# Designing a minibinder against an HTH rpiR-type domain

The target is an HTH rpiR-type domain-containing protein from Paeniclostridium.

Target sequence: MEVDLITQIKSAYSSLTKSEQKVATYTIENMKHIAYVSVTDVAKKCGVGEATIFRFAKKIGYSGYYEFKKDIIEIIENKSENNKREAKNKTYESIQTMLEHTIALHDDETLLNVAKVIKMQIIYTYLDLGYRIYQLKLPR

Starting binder sequence: GPEEKKFKKVMLEAVEGMLDVLAFYRAQAQAQGFSPEEVQAKVKAKARVLAKEQGKEAAEELGEPGMADDLTQQLEDIMDAVL

Structure prediction before any mutation:
Amino acid sequence: MEVDLITQIKSAYSSLTKSEQKVATYTIENMKHIAYVSVTDVAKKCGVGEATIFRFAKKIGYSGYYEFKKDIIEIIENKSENNKREAKNKTYESIQTMLEHTIALHDDETLLNVAKVIKMQIIYTYLDLGYRIYQLKLPR
Amino acid sequence: GPEEKKFKKVMLEAVEGMLDVLAFYRAQAQAQGFSPEEVQAKVKAKARVLAKEQGKEAAEELGEPGMADDLTQQLEDIMDAVL
């Protein structure tokens, strides 16, 4: 698990921004501290924004910061306790599968998808206009 | 062109990172029992903090650190429109 995390970081390293590389270095050197401190404190110690940490976690293969931190906690606990892992994974997978089937049976997902598309159209419109303003304001 | 593609990529990644943090923060405020109106106010306040962080980082990534305030304002405008 620790080897898997380091491998994920190394595989993604060339795609990381300089700020994200600071998070990568901090993670490798300070795993215990990530397990015990808030994302806000990690951001301060790395000298980056919180959004940078979330983006780092996604770039190295996690669905979000929570899953990233959960893996680090498991690595630390495995170093302390060797025999506690087996049946919990089956239980979590069963609960997650039941939730996915329940959501699929309800029509709420269609409304959420429409809202996401509208939101993304707004974002892209702002990015198009933003680029033109950015060009006009660049130093000559 | 390639400059436009880079600008849009950097700014989109900033927006996506901000939305991910705000979703995390929204869930925490909801779990603490704040009303929907209080949750929304907290999320919008956090969005302004994040926009300042991400405007600076975007300007540095684009090689234009002098543009940090302008990019912060653009990120704030996007958040105002989608939050």

All structures and binding effects described here are computed predictions, not experimental results.

## 1. Q54E

Binder Q54, in helix 2, rests against target A51 and hydrogen-bonds to target T52 and R55. The Q54E variant is predicted to bind more strongly than the starting design and becomes the incumbent.

The glutamate keeps the A51 contact and trades the hydrogen bonds for a salt bridge with R55. A full negative charge probably suits that arginine better than a neutral amide does. Elsewhere, binder E13 loses both a salt bridge with target K59 and an unfavorable proximity to target E20.

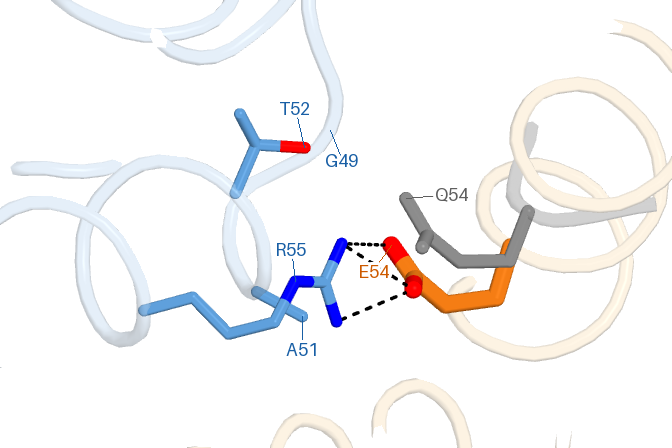
Q54E beside target A51, T52 and R55, with the old side chain gray, the new one orange and target residues blue. Dashes in these pictures mark polar contacts in a single prediction; a bond that most other predictions lack is treated as absent in the text.

## 2. E3R and A81L

Binder E3, in helix 1, grazes target Y131, while A81, in helix 3, lies against target Y126. Predicted affinity is lower than the incumbent's, and both mutations are dropped.

R3 now meets target Y131 and L138, and L81 adds target I122, but binder D77 loses Y126. The leucine may crowd its neighbor, though either mutation could be responsible.

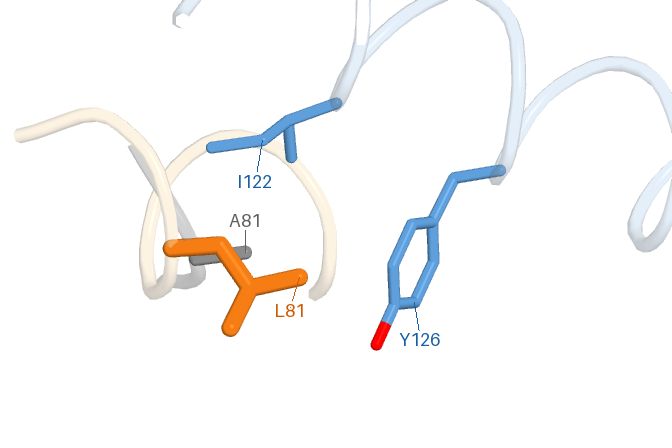
A81L beside target I122 and Y126.

## 3. D20P and V21M

In binder helix 1, D20 forms a salt bridge with target K58, and V21 nestles against target E50, A51 and F54. Changing both is predicted to reduce affinity sharply, so the incumbent stays.

The binder shifts, neither new residue holds a steady contact, and binder F24 and Y25 lose target F54 and T40, respectively. Proline may distort the helix, and methionine may not fit the valine's space.

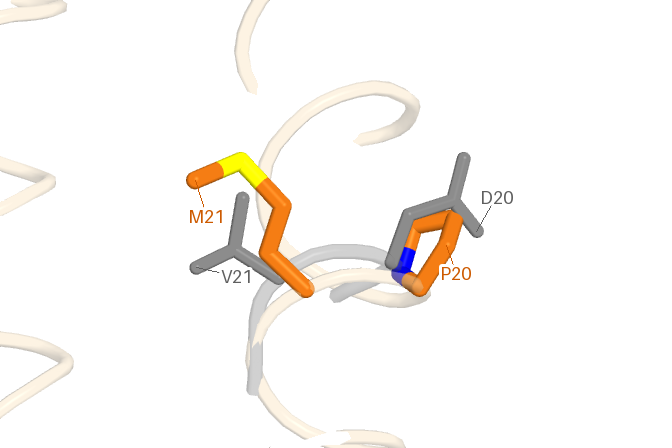
D20P and V21M, with the earlier binder superimposed on the variant's pose.

## 4. M11R and V21I

Binder M11, in helix 1, brushes target L127, and V21 sits against target E50, A51 and F54. This variant is expected to be a far weaker binder and is discarded.

No reliable binding arrangement emerges. A charge beside a leucine could be costly, as could an extra carbon in a snug site.

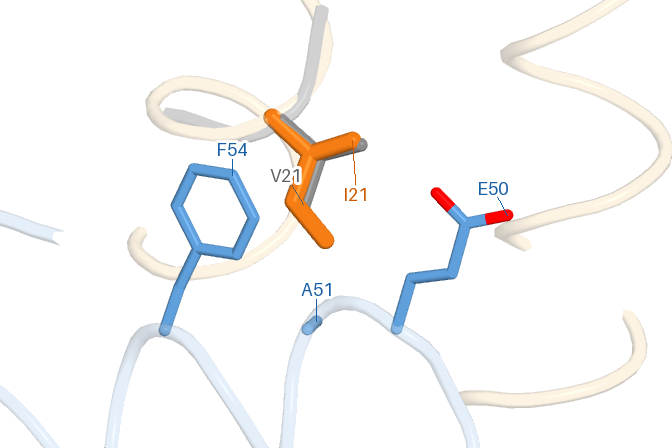
V21I placed on the earlier design's pose, near target E50, A51 and F54.

## 5. E57L and E64Q

Binder E57, in helix 2, hydrogen-bonds to target T52 and the G49 backbone and pairs with target R55. E64, in the following loop, touches target L138. Modelled affinity rises, and this variant becomes the incumbent.

L57 only skims target S19, T52 and R55, while Q64 adds target Y134 and binder E61 loosens from target T17. The contacts do not readily explain the gain. Perhaps E57's bonds did not repay the cost of removing water from its charge, with E54 already serving R55.

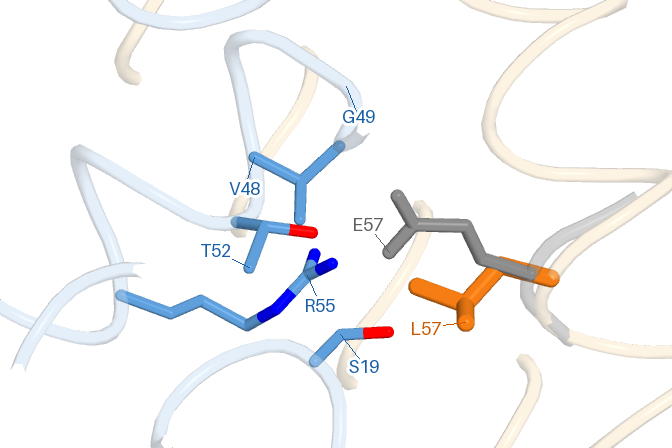
E57L among target S19, G49, T52 and R55.

## 6. E54I and V82I

Binder E54 touches target A51 and pairs with R55, while V82, in helix 3, meets target K119 and I122. The two mutations are predicted to reduce affinity greatly and are not kept.

The complex cannot be modelled with confidence. Isoleucine cannot form the salt bridge, a plausible cause, although V82I may contribute.

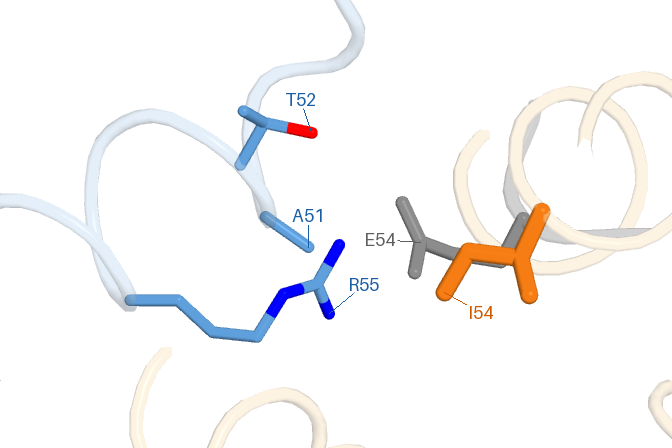
E54I placed on the earlier design's pose, near target A51, T52 and R55.

## 7. V21W and M67Y

Binder V21 contacts target E50, A51 and F54, and M67, in helix 3, lies along target Y134 and K137. The variant is a much weaker binder in the prediction, and the incumbent stands.

Its placement on the target is uncertain. Both mutations introduce rigid rings that may not fit where smaller or more flexible side chains did.

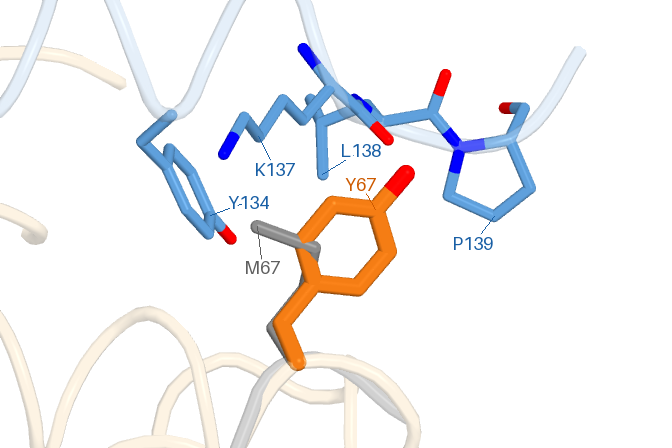
M67Y placed on the earlier design's pose, near target Y134, K137 and L138.

## 8. D20V and E61R

Binder D20 pairs with target K58, while E61, in helix 2, makes slight contact with target T17. Computed affinity is far lower, so neither mutation is retained.

No dependable pose is found. Valine gives up the salt bridge, and arginine adds positive charge near an already basic part of the target. Either could matter.

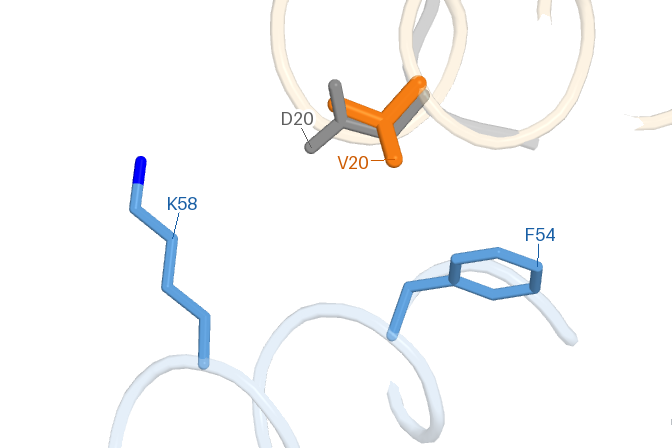
D20V beside target F54 and K58.

## 9. K46R

Binder K46, in helix 2, forms a salt bridge with target E50. K46R is predicted to reduce affinity and is set aside.

Arginine keeps the bridge and adds a hydrogen bond to target T40, so the contacts do not explain the loss. Its broader tip may fit less comfortably than lysine's.

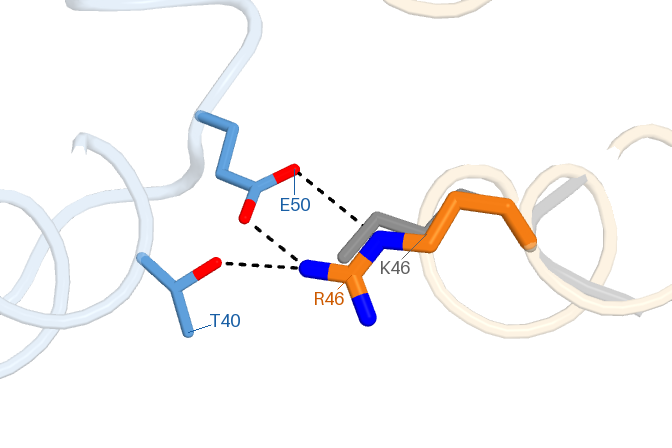
K46R beside target T40 and E50.

## 10. D20E and Q64D

Binder D20 pairs with target K58, and loop residue Q64 rests on target Y134 and L138. This variant is expected to bind more weakly than the incumbent and is dropped.

E20 keeps the bridge and lies against K58, while D64 keeps both contacts and hydrogen-bonds to Y134. With no contact lost, the cause is unclear, though side-chain length may matter at either position.

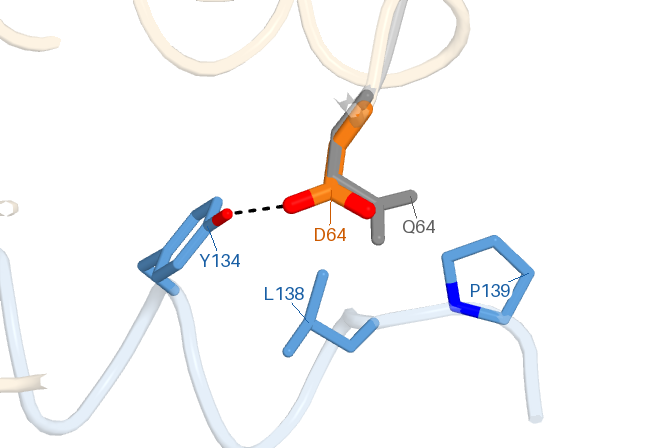
Q64D beside target Y134, L138 and P139.

## 11. Y25H and E53Q

Binder Y25, in helix 1, lies against target E50 and hydrogen-bonds to it and to target T40. E53, in helix 2, touches target G49 and bonds to the E50 backbone. Predicted affinity is higher, making this the new incumbent.

H25 keeps only the hydrogen bond to E50, and Q53 preserves both its contacts. Binder K46 now bonds to T40, and binder L50 settles against E50. The smaller ring may make room for these neighbors, and the amide may ease repulsion near E50, but their shares cannot be separated.

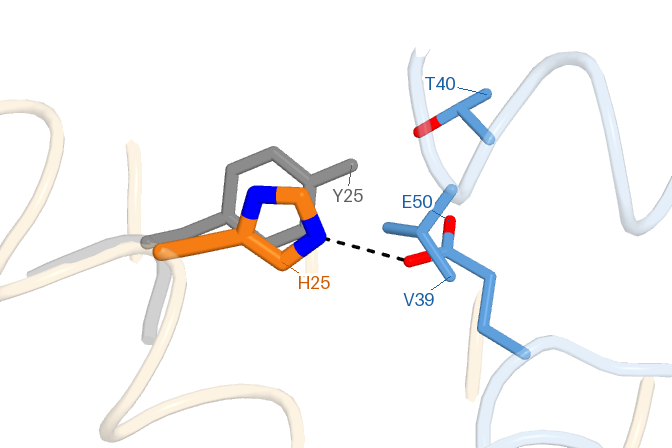
Y25H beside target V39, T40 and E50.

## 12. D70G

Binder D70, in helix 3, forms a salt bridge with target K137. D70G is predicted to leave affinity about the same, and the incumbent is retained.

Glycine makes no lasting contact, so the bridge apparently contributes little, as is common for charge pairs exposed to water.

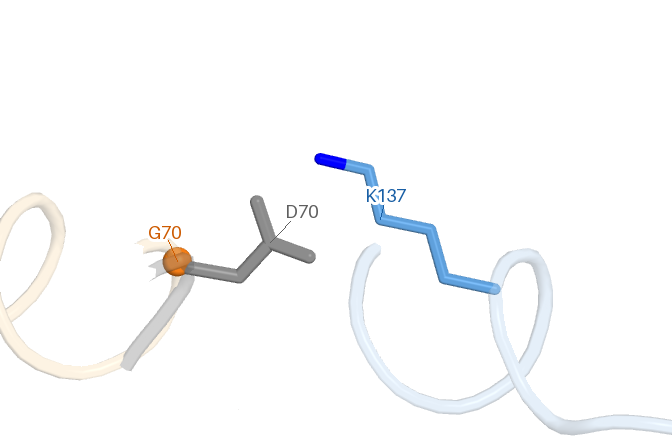
D70G beside target K137.

## 13. Q64E

Binder Q64 rests on target Y134 and L138. With glutamate restored, the modelled binder is neither appreciably stronger nor weaker, so Q64 stays.

Both contacts persist. Charge seems unimportant here, which suggests that E57L supplied the gain in variant 5, although the surrounding sequence has since changed.

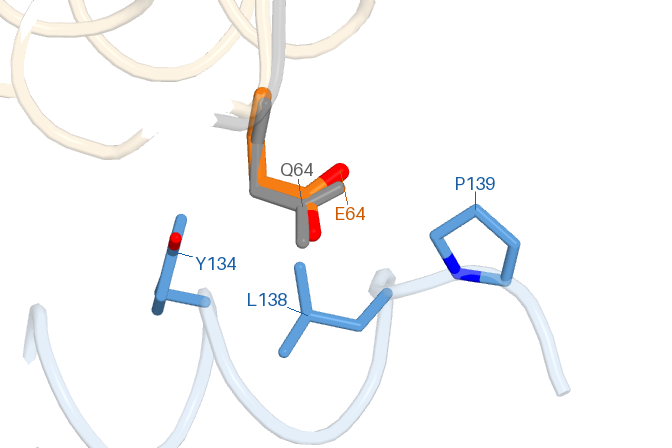
Q64E beside target Y134, L138 and P139.

## 14. E4R

Binder E4, in helix 1, touches target Y131 and sits near the like-charged target D128. Computed affinity is similar after E4R, which is not adopted.

Arginine keeps Y131 but approaches target R132, and binder K8 loses its packing against target L127 and D128. One repulsion seems to have replaced another.

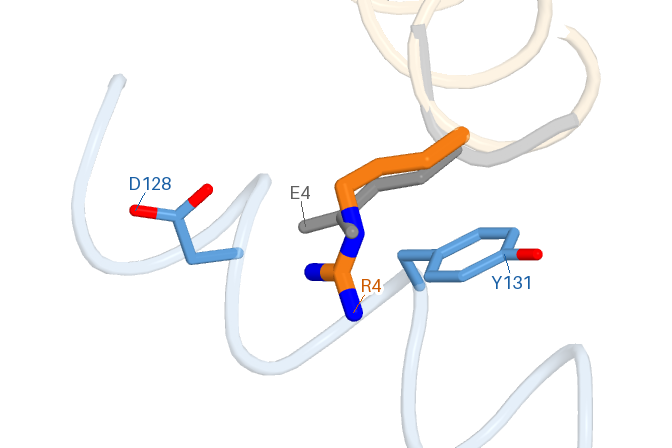
E4R beside target D128 and Y131.

## 15. E13L and A14P

In binder helix 1, E13 lies near target E20 and contacts target R55, partly through a backbone hydrogen bond. A14 just reaches R55. The mutations are predicted to reduce affinity substantially and are discarded.

Both new residues only graze R55. Binder M11 and F24 gain target L127 and V39, respectively, but binder L50 loses target E50. Proline lacks the backbone NH that a helix needs, making distortion a likely cause, though E13L may share the cost.

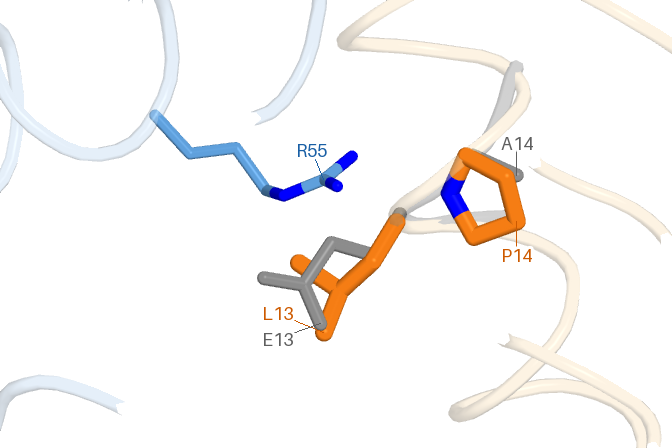
E13L and A14P beside target R55.

## 16. F7Y and D77K

Binder F7, in helix 1, fits against target G130, Y131 and Y134, while D77, in helix 3, touches target Y126. The variant is expected to bind about as well as the incumbent, which remains.

Y7 adds a hydrogen bond to the G130 backbone, K77 keeps Y126, and binder F24 and L71 gain target V39 and Y134, respectively. Both mutations may be neutral, or their effects may cancel.

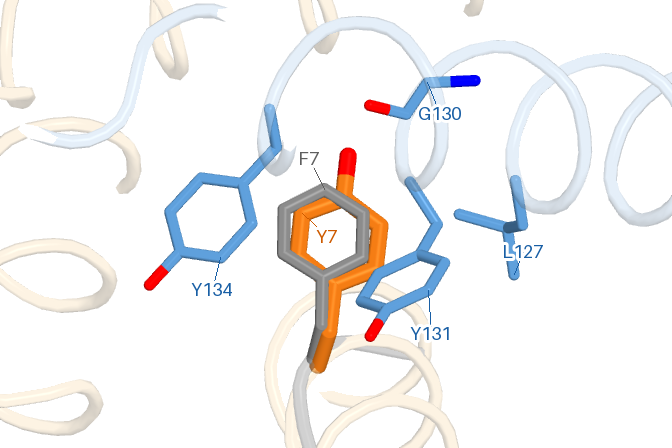
F7Y among target L127, G130, Y131 and Y134.

## 17. F24W and K46Y

Binder F24, in helix 1, meets target F54 and Y65, and K46 engages target T40 and E50. Predicted affinity falls, so the incumbent stays.

W24 extends to target Y66, but Y46 has no stable partner. Losing the lysine's polar bonds plausibly outweighs any added aromatic contact.

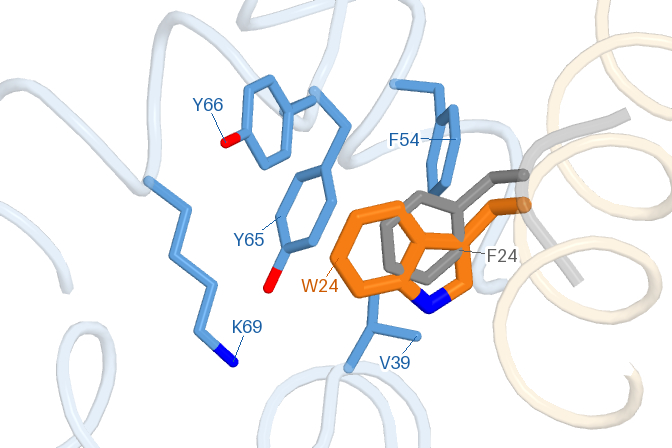
F24W among target F54, Y65 and Y66.

## 18. L50F and D77R

Binder L50, in helix 2, rests against target E50, and D77 against target Y126. These mutations are predicted to reduce affinity markedly and are not carried forward.

Both contacts survive, and binder F24 gains target V39. However, binder V21 loses target A51, and K46 loses target T40 and E50. Since variant 16 tolerated a positive charge at position 77, crowding by phenylalanine is the likelier cause.

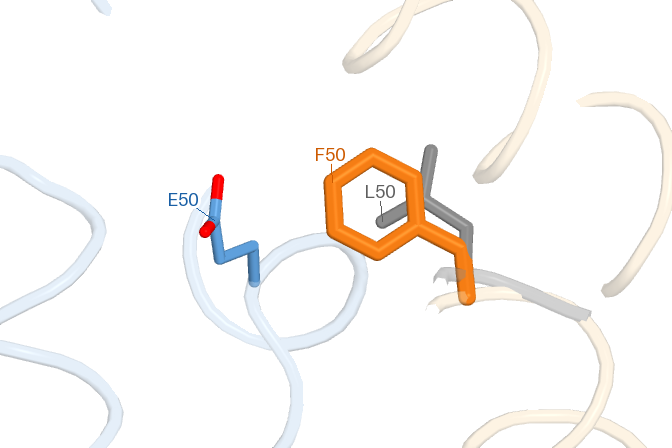
L50F beside target E50.

## 19. V15E and L62P

Binder V15, in helix 1, contacts target I123, and L62, ending helix 2, contacts target Y134. The variant is predicted to bind far more weakly and is dropped.

No trustworthy complex is obtained. Glutamate brings charge to a hydrophobic patch, and proline may disturb the helix end.

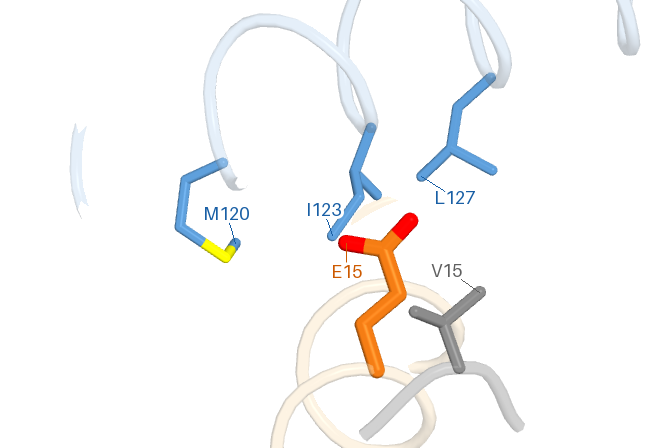
V15E placed on the earlier design's pose, near target M120, I123 and L127.

## The final design

The best design overall is variant 11, which carries Y25H, E53Q, Q54E, E57L and E64Q. It is predicted to bind far better than the starting design, with a confidently modelled interface.

Final binder sequence: GPEEKKFKKVMLEAVEGMLDVLAFHRAQAQAQGFSPEEVQAKVKAKARVLAKQEGKLAAEELGQPGMADDLTQQLEDIMDAVL

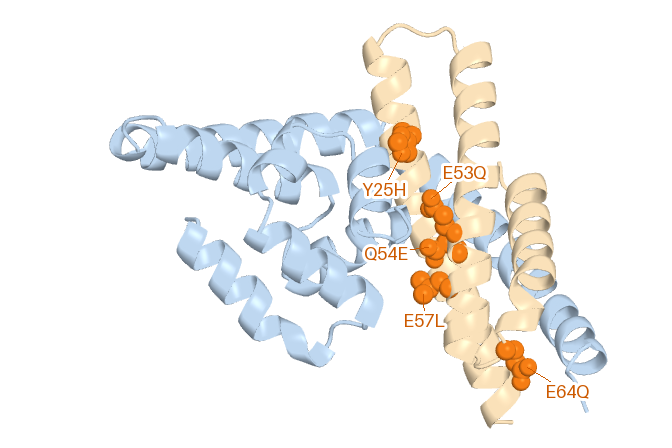
The final complex, with the target pale blue, the binder pale orange and side chains that differ from the start as orange spheres.

## What this target wants from a binder

Around target E50 to K58, the predictions favor glutamate at binder position 54 to meet R55, and lysine rather than arginine at 46 to meet E50. They also favor H25 with Q53, and probably leucine at 57. Binder D20, V21, F24 and L50 are best kept, although each was changed only alongside another residue.

From target I122 to L138, the modelled interface is largely hydrophobic, carried by binder F7, L12, V15, L62, M67, I78, A81 and V82, not all of which were varied. Charge appears to matter less at binder positions 4, 64 and 70.

The predictions argue against proline in the helices, extra bulk at binder positions 21 and 50, and charge facing target I123 or L127, though these lessons all come from paired mutations. An added hydrogen bond or contact does not by itself make a better predicted binder.